User: This site on adenylosuccinate synthase from an Acetobacteraceae bacterium mixes acidic side chains and a tryptophan with loops rich in small residues. How does a nanobody cover such a surface while compensating its polar groups for the water they lose?

Target: MKHLLLTVFLSISPIVAFAHGTAPAAQHGGTVAETSDDHWVELVITGRLISVYVGDQANTPIPSARVGGKATVLIGGKSQKVMLVPADANRLTGQLDPAATGKVTAVLALTINDKPSQVRFTLTQP

Starting nanobody: DVQLQESGGGLVQAGGSLRLSCAASGSIFSFYKMGWWRQAPGKEREFVARILDDGSTRLADSVKGRFTISIDSAENTLALQMNRLKPEDTAVYYCFAILGKTYWGQGTQVTVSS

Predicted starting complex, target first:
């Protein structure tokens, strides 16, 4: 019977995370997340504009010429795909239509120095 | 505010070993992430290894199986054990630490002769 699977999930010991230090702060007024391969990504959404900033393992900015990707953005149960293109030396941009409001989920599929990387954001736009 | 000082660099023959240390001006356990980068002459900087505050480590593919990163709590230092050194490991090695922002050491030269 499948009821055993529920009991096993509930009996898993809690994961205790110890954090002694402070992760990097947002530098552009956005939300920061770390990829599984230790890249730092800051996502900024202002109306229809998505801005993406990428840092290496030490959070040193990576030139936008070495970064490519797209964002899949979910707003109000509707998704859109947004191509990210270099806009400044260390910034990629894309356009939303419509503009982001309320709960936003964004999944960025990036290529950083020719290697795939992915990061997810959940945020709320005014 | 945070001061980082590398030591242990030098000249070593290929196949040899070297141990780098990075001293911090505060508790070594205060940092979110610590690690090592290197820069060879005429090349871009390259990631070598990092350790997180939960003890998890990551090493660059070029050094996996040869290098080990660790915290020496008794000495209050970050360490990089480098074994089976190759001439292509020749570089200035930099310690870094993240506590809100990134701090860098001054670098220590490692030279691996054939």
């Amino acid at each position: 019977m499948k009821h055993l699977l529920l009991t096993v999930f509930l009996s898993i010991s809690p994961i205790v995370a110890f954090a002694h230090g402070t992760a990097p702060a947002a530098q552009h007024g956005g939300t920061v997340a770390e990829t599984s391969d230790d890249h730092w990504v800051e996502l900024v959404i202002t109306g229809r504009l998505i801005s993406v900033y990428v840092g290496d393992q030490a959070n040193t900015p990576i030139p936008s010429a070495r970064v490519g990707g797209k964002a899949t953005v979910l707003i109000g149960g509707k998704s859109q795909k947004v191509m990210l293109v270099p806009a400044d030396a260390n910034r990629l941009t894309g356009q939303l239509d419509p503009a982001a409001t309320g709960k936003v989920t964004a999944v960025l599929a990036l290529t950083i120095n020719d290697k795939p990387s992915q990061v997810r954001f959940t945020l709320t736009q005014p | 505010d945070v001061q980082l000082q590398e030591s242990g660099g030098g000249l070593v023959q290929a196949g040899g070993s070297l141990r780098l240390s990075c001293a911090a001006s505060g508790s070594i356990f205060s940092f979110y992430k610590m690690g090592w980068w290197r820069q060879a002459p005429g090349k871009e900087r390259e990631f070598v290894a990092r350790i997180l505050d939960d003890g998890s480590t990551r090493l660059a593919d070029s050094v996996k199986g040869r290098f080990t990163i660790s915290i020496d709590s008794a000495e209050n230092t970050l360490a990089l054990q480098m074994n089976r050194l190759k001439p292509e490991d020749t570089a200035v090695y930099y310690c870094f630490a993240i506590l809100g922002k990134t701090y860098w050491g001054q670098g220590t030269q490692v030279t691996v002769s054939s």

Reply: The starting design combines charge pairing, packing and backbone hydrogen bonds. Binder Lys33 pairs with target Glu34, and binder Arg50 and Arg58 with target Asp38. Binder Tyr32 lies against target Gly21, Thr22, Ala23 and Trp40, while CDR3 and framework residues surround target Ala58. Numbering runs sequentially along each chain, without an antibody scheme. All structures and outcomes here are computed, so experiments might show something different.

User: Does L99H strengthen or weaken the complex?

Reply: It is predicted to strengthen it. Leu99 in CDR3 rests against target Gly21 and Thr22. Histidine keeps the Gly21 contact and hydrogen-bonds to the Thr22 backbone, while binder Phe29 gains a backbone hydrogen bond to target His20. A polar ring plausibly suits this accessible stretch of backbone. The variant becomes the parent, the design on which further mutations are made.

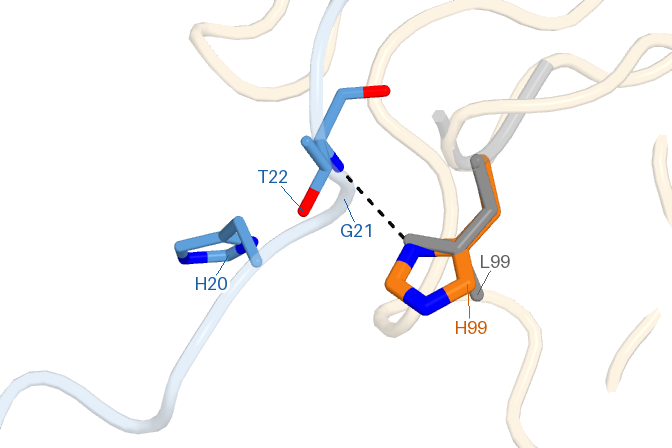
L99H near target His20, Gly21 and Thr22, with the old side chain gray, the new one orange and target residues blue. These views use one predicted model apiece and draw its polar contacts as dashes; only those that persist from model to model count as bonds in the text.

User: Would you expect F29Q+Y32R+G100W to destabilise the complex?

Reply: Yes, it is likely to be greatly destabilised. In the parent, Phe29 bonds to target His20, Tyr32 covers target Trp40 and the nearby loop, and Gly100 bonds backbone to backbone with target Thr22. The variant cannot be placed reliably, so its contacts are unknown and no single mutation takes the blame.

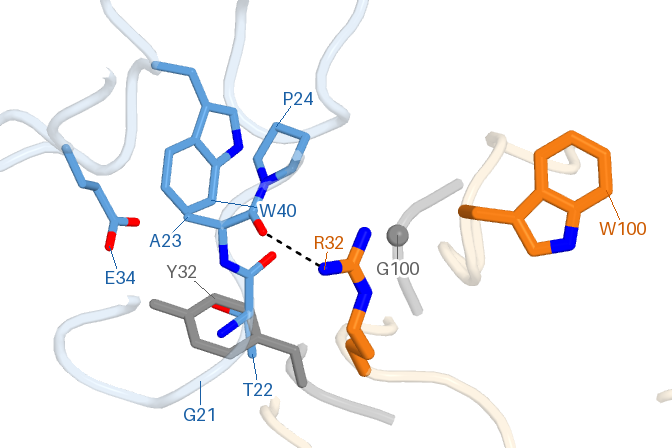
Y32R and G100W with target Gly21 to Pro24, Glu34 and Trp40.

User: Label F29R+Y32R+D53I as gain, loss or neutral for binding.

Reply: A large predicted loss, with no dependable bound structure. Besides changing binder Phe29 and Tyr32, this trial replaces Asp53 in CDR2, which touches target His20. Y32R is shared with the previous trial, which makes it a suspect without isolating it.

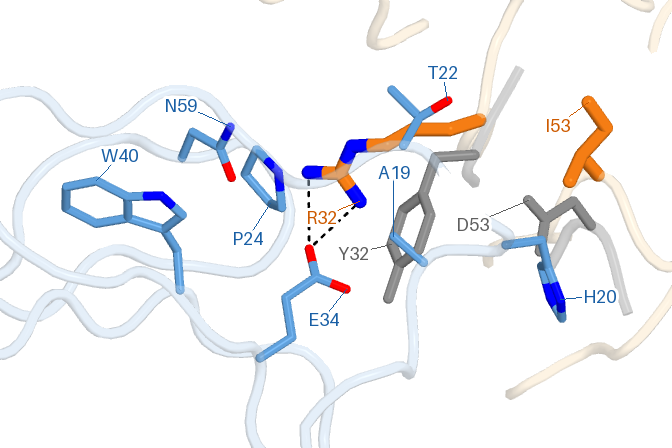
Y32R and D53I with target residues including His20, Thr22, Glu34 and Trp40.

User: Is R58T+G100F+T102M a better binder than the parent?

Reply: No, it is predicted to be far poorer. Binder Arg58 pairs with target Asp38, while binder Gly100 and Thr102 bond to the target backbone at Thr22 and Ala58. Removing polar groups and adding bulk could disturb any of these, but the new arrangement is too uncertain to tell.

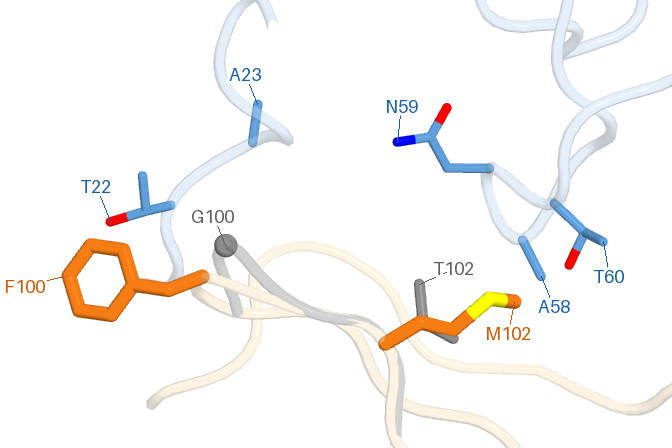
T102M and G100F laid onto the parent's pose, near target Thr22, Ala23, Ala58 and Asn59.

User: Assess whether Y32E damages binding.

Reply: It does; predicted binding suffers severely, and no trustworthy pose emerges. Tyr32 in CDR1 covers target Gly21, Thr22, Ala23 and Trp40. Glutamate would put a negative charge on this largely nonpolar patch, close to target Glu34, so desolvation and repulsion are plausible costs.

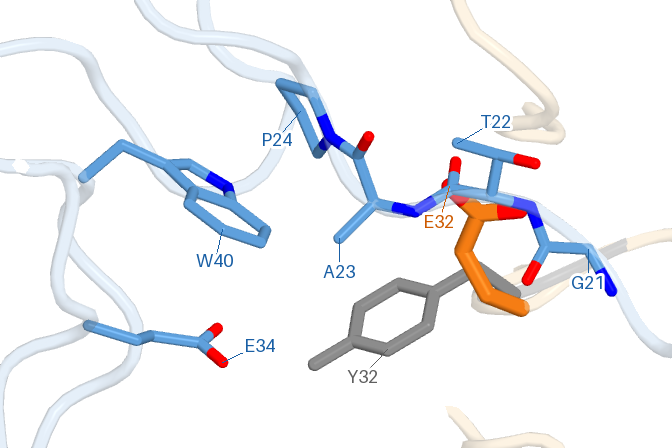
Y32E laid onto the parent's pose, with target Gly21 to Pro24, Glu34 and Trp40.

User: Does F29S strengthen or weaken the complex?

Reply: Neither, in the prediction, so the parent stays. Binder Phe29 bonds to target His20 through its backbone, whereas serine only grazes target Ala19. Binder Asp53 also loses its His20 contact. The aromatic ring appears to contribute little.

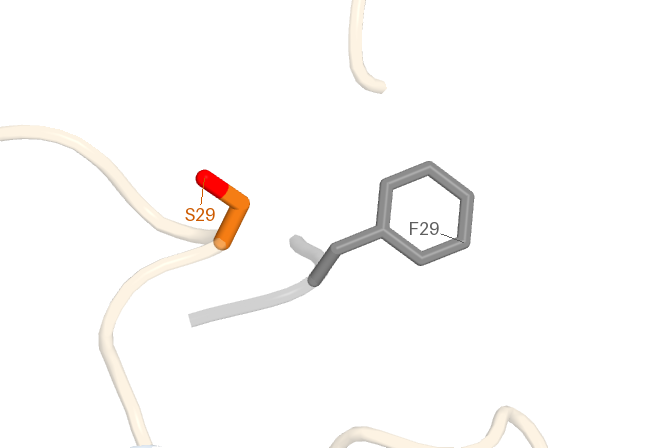
F29S, with no target residue close enough to be drawn.

User: Would you expect Y32W+R58N+I98L to destabilise the complex?

Reply: Yes, marked destabilisation is expected. The mutations enlarge the ring against target Trp40, remove a charge paired with target Asp38, and reshape the CDR3 side chain touching target Pro24 and Ala58. Without a credible structure for the variant, or single mutations to compare, these effects cannot be separated.

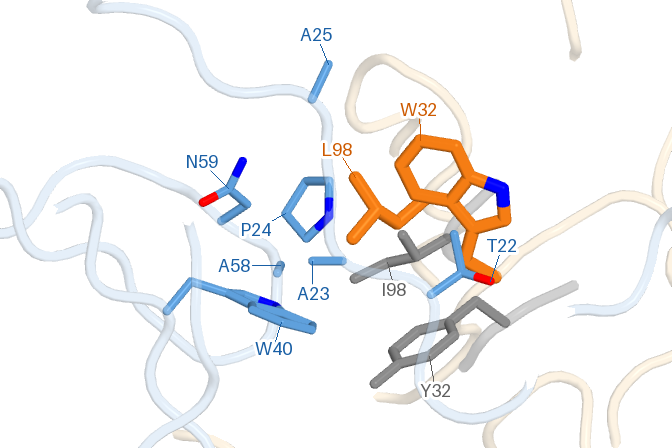
Y32W and I98L with target residues including Pro24, Trp40 and Ala58.

User: Is K33R+R50M+L52R a gain, a loss or neutral?

Reply: A predicted gain, and all three mutations join L99H in the parent. Like lysine, binder Arg33 pairs with target Glu34 and bonds to the Gln57 backbone, but it also reaches target Trp40 and both the side chain and backbone of Asp38. Binder Met50 trades a salt bridge for packing against target Asp38 and Gln57. Binder Arg52 pairs with that same aspartate, where leucine has no steady contact.

In CDR3, Phe96 gains contact with target Gln57 and Gly100 a backbone bond to target Ala25, while binder Phe29 loses its bond. Arginine's broad guanidinium group may help by linking several partners, though this trial cannot divide the credit.

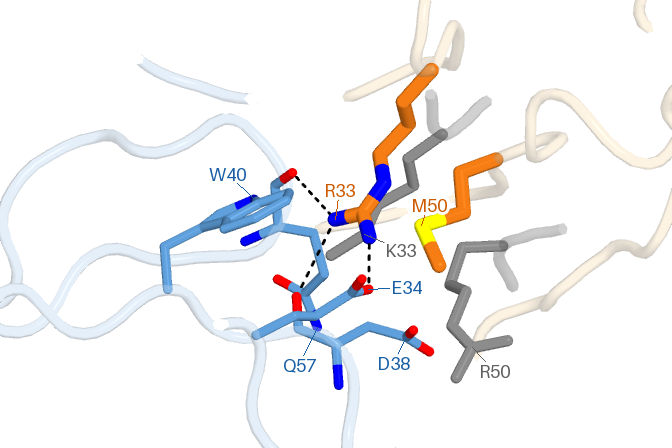
K33R and R50M with target Glu34, Asp38, Trp40 and Gln57.

User: Is the D54K version a better binder than this parent?

Reply: Yes, it is predicted to bind better and is carried forward. Neither side chain at this CDR2 position touches the target steadily, so contacts do not explain the result. Swapping a negative charge for a positive one may improve longer-range attraction to the acidic site.

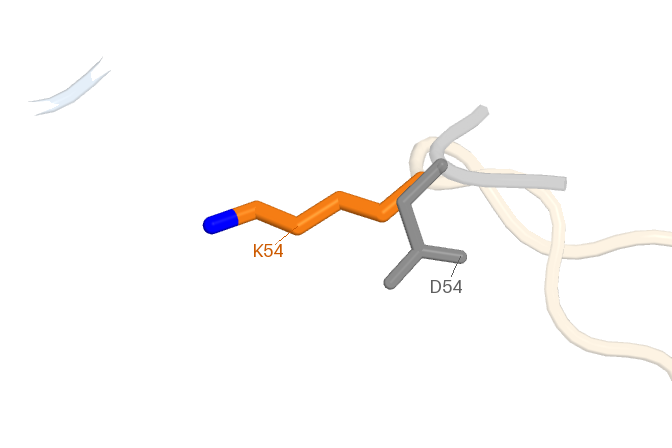
D54K with the old binder laid onto the new pose and no target residue close enough to be drawn.

User: Assess whether M50R damages binding.

Reply: It does; modelled binding suffers. Arginine restores the salt bridge to target Asp38 but gives up methionine's packing against Asp38 and Gln57. Binder Arg33 loses its own Asp38 bridge, while binder Arg52 gains one to target Glu34. This reversal supports keeping Met50, perhaps because packing is more useful here than another crowded positive charge.

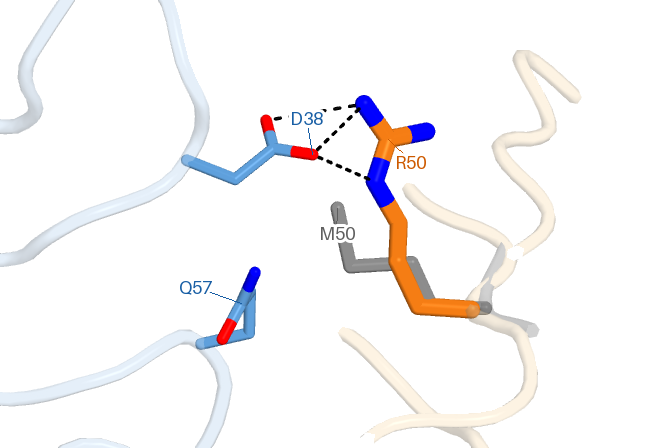
M50R with target Asp38 and Gln57.

User: Does R33T+R58L+I98M strengthen or weaken the complex?

Reply: It weakens the predicted complex greatly, leaving its geometry unresolved. The binder loses two arginines serving the target's Glu34 and Asp38 patch, along with the isoleucine against target Pro24 and Ala58. Lost charge pairing is a reasonable guess, but the mutations are confounded.

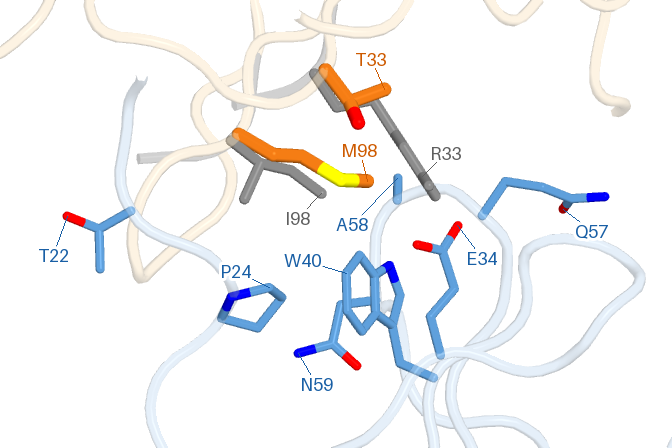
I98M and R33T laid onto the parent's pose, near target Pro24, Glu34, Trp40 and Ala58.

User: Would you expect R52L to destabilise the complex?

Reply: No, predicted stability stays about the same, and the parent keeps Arg52. Leucine only brushes target Phe18 and Asp38, giving up the Asp38 salt bridge. Binder Arg33 and Arg45 lose bridges to target Asp38 and Asp56 respectively, and binder Trp37 loses contact with target Gln57. Arg52 thus seems dispensable here, and a visible salt bridge need not bring a net benefit.

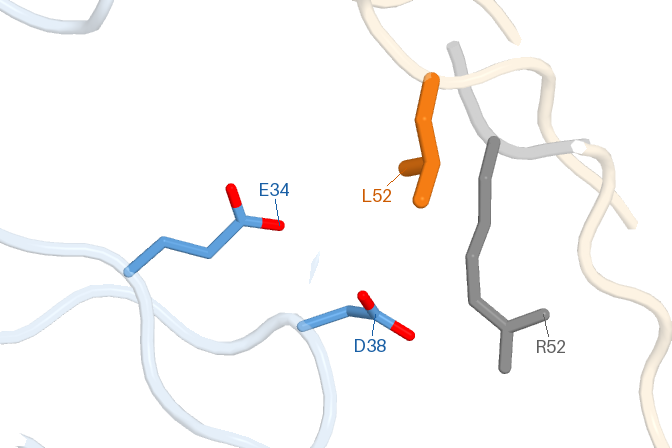
R52L with target Glu34 and Asp38.

User: Label T102W as gain, loss or neutral.

Reply: A large computed loss. Thr102 in CDR3 sits against target Ala58 and hydrogen-bonds to its backbone. Tryptophan lacks the hydroxyl and is much bigger, so it probably spoils this close fit, although there is no reliable structure to confirm that.

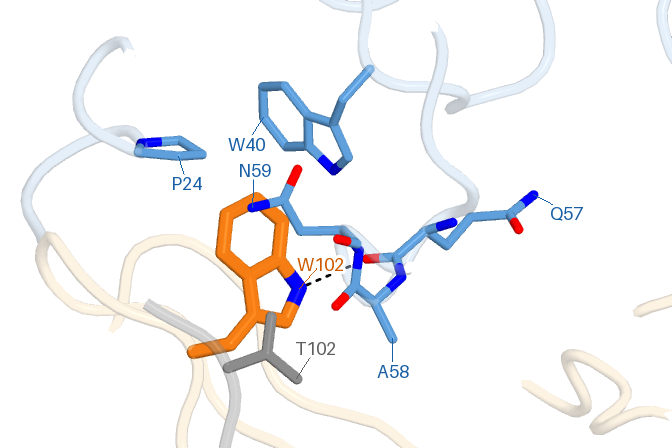
T102W with target Pro24, Trp40, Gln57, Ala58 and Asn59.

User: Does R33I make a better binder than the parent?

Reply: No, a far poorer one is predicted, with no convincing placement on the target. Isoleucine cannot reproduce arginine's salt bridges to target Glu34 and Asp38 or its hydrogen bonds to the Asp38 and Gln57 backbones. This single mutation suggests that the polar network is central to the interface.

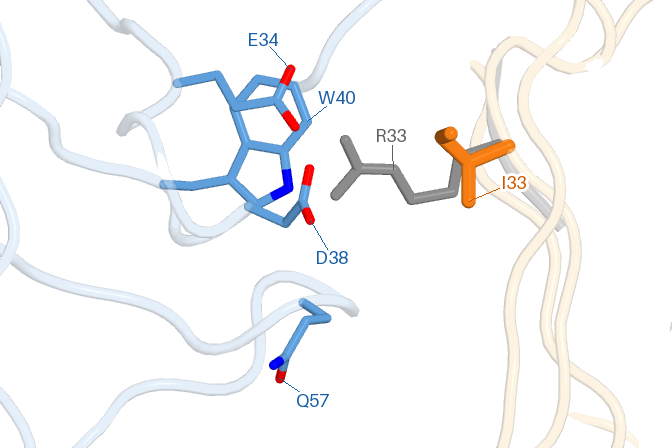
R33I laid onto the parent's pose, with target Glu34, Asp38, Trp40 and Gln57.

User: Assess whether R58V damages binding.

Reply: It doesn't; predicted binding holds steady, and the parent is unchanged. Binder Arg58 bonds to the target Asp37 backbone and pairs with Asp38, which valine scarcely reaches. Binder Arg45 also loses its links to target Asp56 and Thr60. These polar contacts may do little more than repay the cost of shedding water.

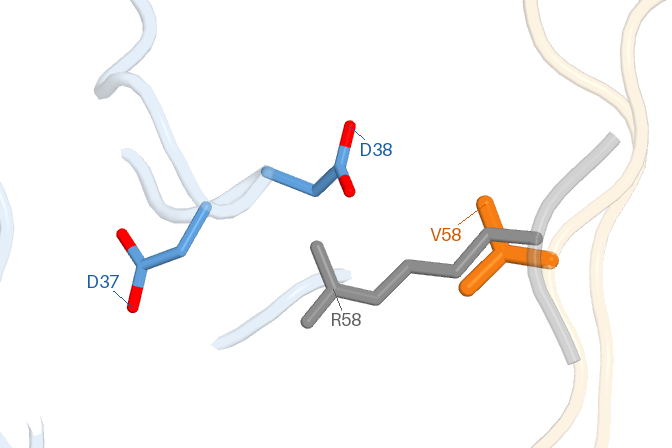
R58V with target Asp37 and Asp38.

User: Does F29A+F96L+I98N strengthen or weaken the complex?

Reply: It is predicted to weaken it sharply. Binder Ala29 gains a backbone bond to target Ala19, and binder Leu96 keeps the contact with target Ala58. Binder Asn98, however, abandons target Pro24 and Ala58 and merely skims Trp40 and Gln57. In CDR3, His99 and Thr102 also lose their bonds to the target backbone. New contacts from binder Tyr32, Arg33 and Arg52 do not compensate. Losing the hydrophobic Ile98 may unseat CDR3, though that mutation is not isolated.

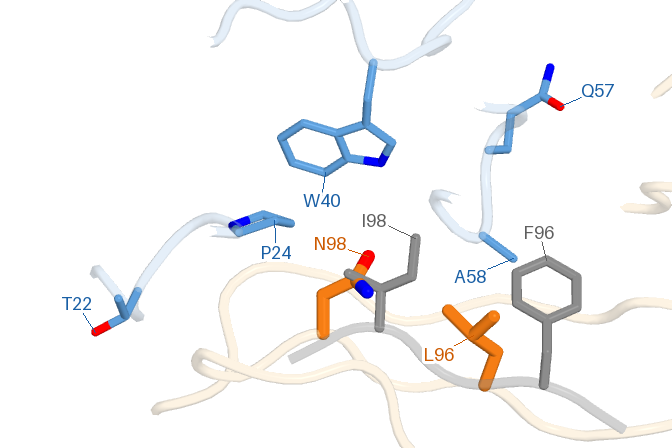
I98N and F96L with target Thr22, Pro24, Trp40, Gln57 and Ala58.

User: Would you expect F29N to destabilise the complex?

Reply: No, stability is expected to stay similar, so Phe29 remains. In this parent it lightly touches target Phe18, Ala19 and His20, whereas asparagine bonds backbone to backbone with His20. Such a bond needs no particular side chain, and the result echoes the tolerance for serine.

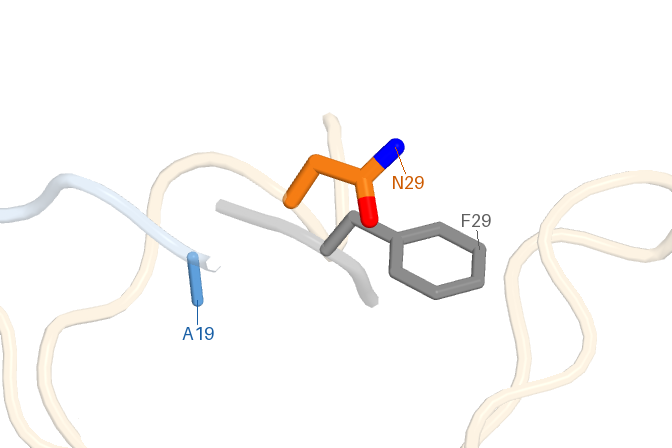
F29N with target Ala19.

User: Is Y32V a gain, a loss or neutral?

Reply: A predicted gain, which makes it the parent. Valine keeps the packing against target Gly21, Thr22 and Trp40 but leaves Ala23. Binder Arg33 adds packing against target Asp38, binder Ile98 reaches target Trp40, and binder Asp53 bonds to the target Gly21 backbone. Binder His99 loses its Gly21 contact and its bond to the Thr22 backbone. A compact nonpolar side chain may let its neighbours settle closer, without the charge that glutamate brings.

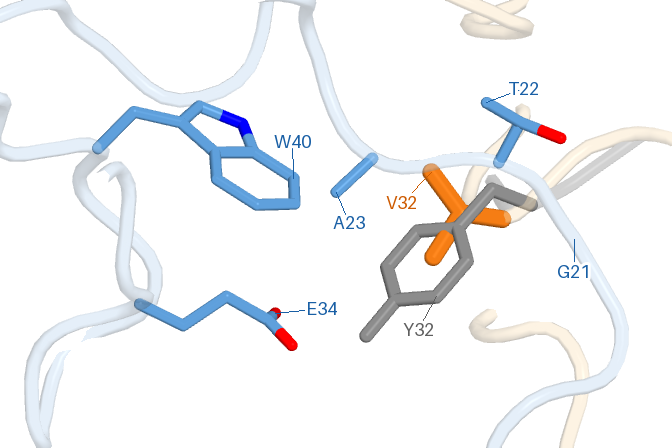
Y32V with target Gly21, Thr22, Ala23, Glu34 and Trp40.

User: Is the T102M version a better binder than the parent?

Reply: No, it is modelled as much poorer. Methionine touches target Ala58 and Asn59, and binder Phe29 gains contact with target Phe18, but threonine's hydrogen bond to the Ala58 backbone disappears. Together with T102W, this suggests a need for small size, a hydroxyl or both.

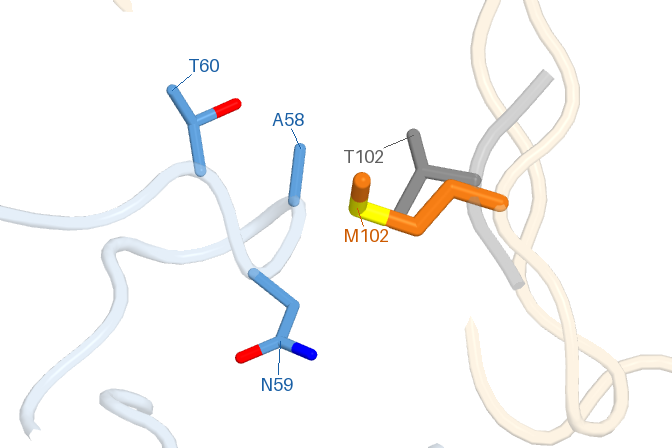
T102M with target Ala58, Asn59 and Thr60.

User: Which design is best overall, and what does this target want from a binder?

Reply: The best carries Y32V+K33R+R50M+L52R+D54K+L99H. It is predicted to bind far better than the start, with a confidently modelled interface.

Final nanobody: DVQLQESGGGLVQAGGSLRLSCAASGSIFSFVRMGWWRQAPGKEREFVAMIRDKGSTRLADSVKGRFTISIDSAENTLALQMNRLKPEDTAVYYCFAIHGKTYWGQGTQVTVSS

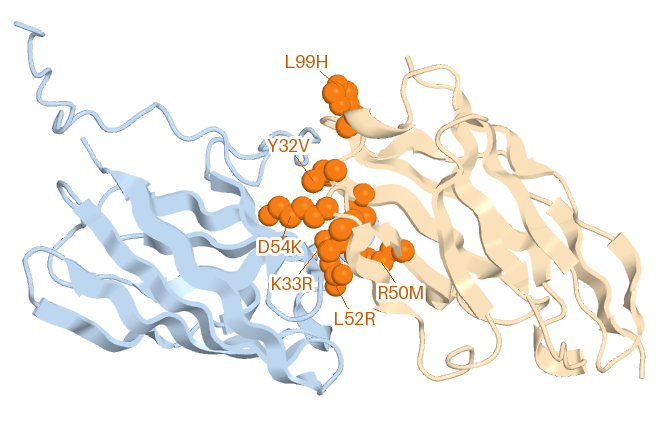
The whole final complex, with the target pale blue, the binder pale orange and side chains that differ from the start as orange spheres.

At the acidic patch, the predictions favor arginine at binder position 33, linking target Glu34, Asp38 and Gln57, with methionine packing nearby at 50. They also prefer lysine to aspartate at binder position 54, despite its lack of steady contact.

Against target Trp40 and the neighbouring loops, they favor a compact nonpolar valine at binder position 32, histidine at 99 to bond with target Thr22, and threonine at 102 to bond with the target Ala58 backbone. Binder Ile98 and Gly100 look worth keeping, though the evidence comes only from combined mutations. Binder positions 29, 52 and 58 tolerate the single substitutions tried.

The changes to avoid in the binder, according to the predictions, are a negative charge at 32 (and possibly a positive one), a nonpolar residue at 33, another arginine at 50, and bulky hydrophobic side chains at 102.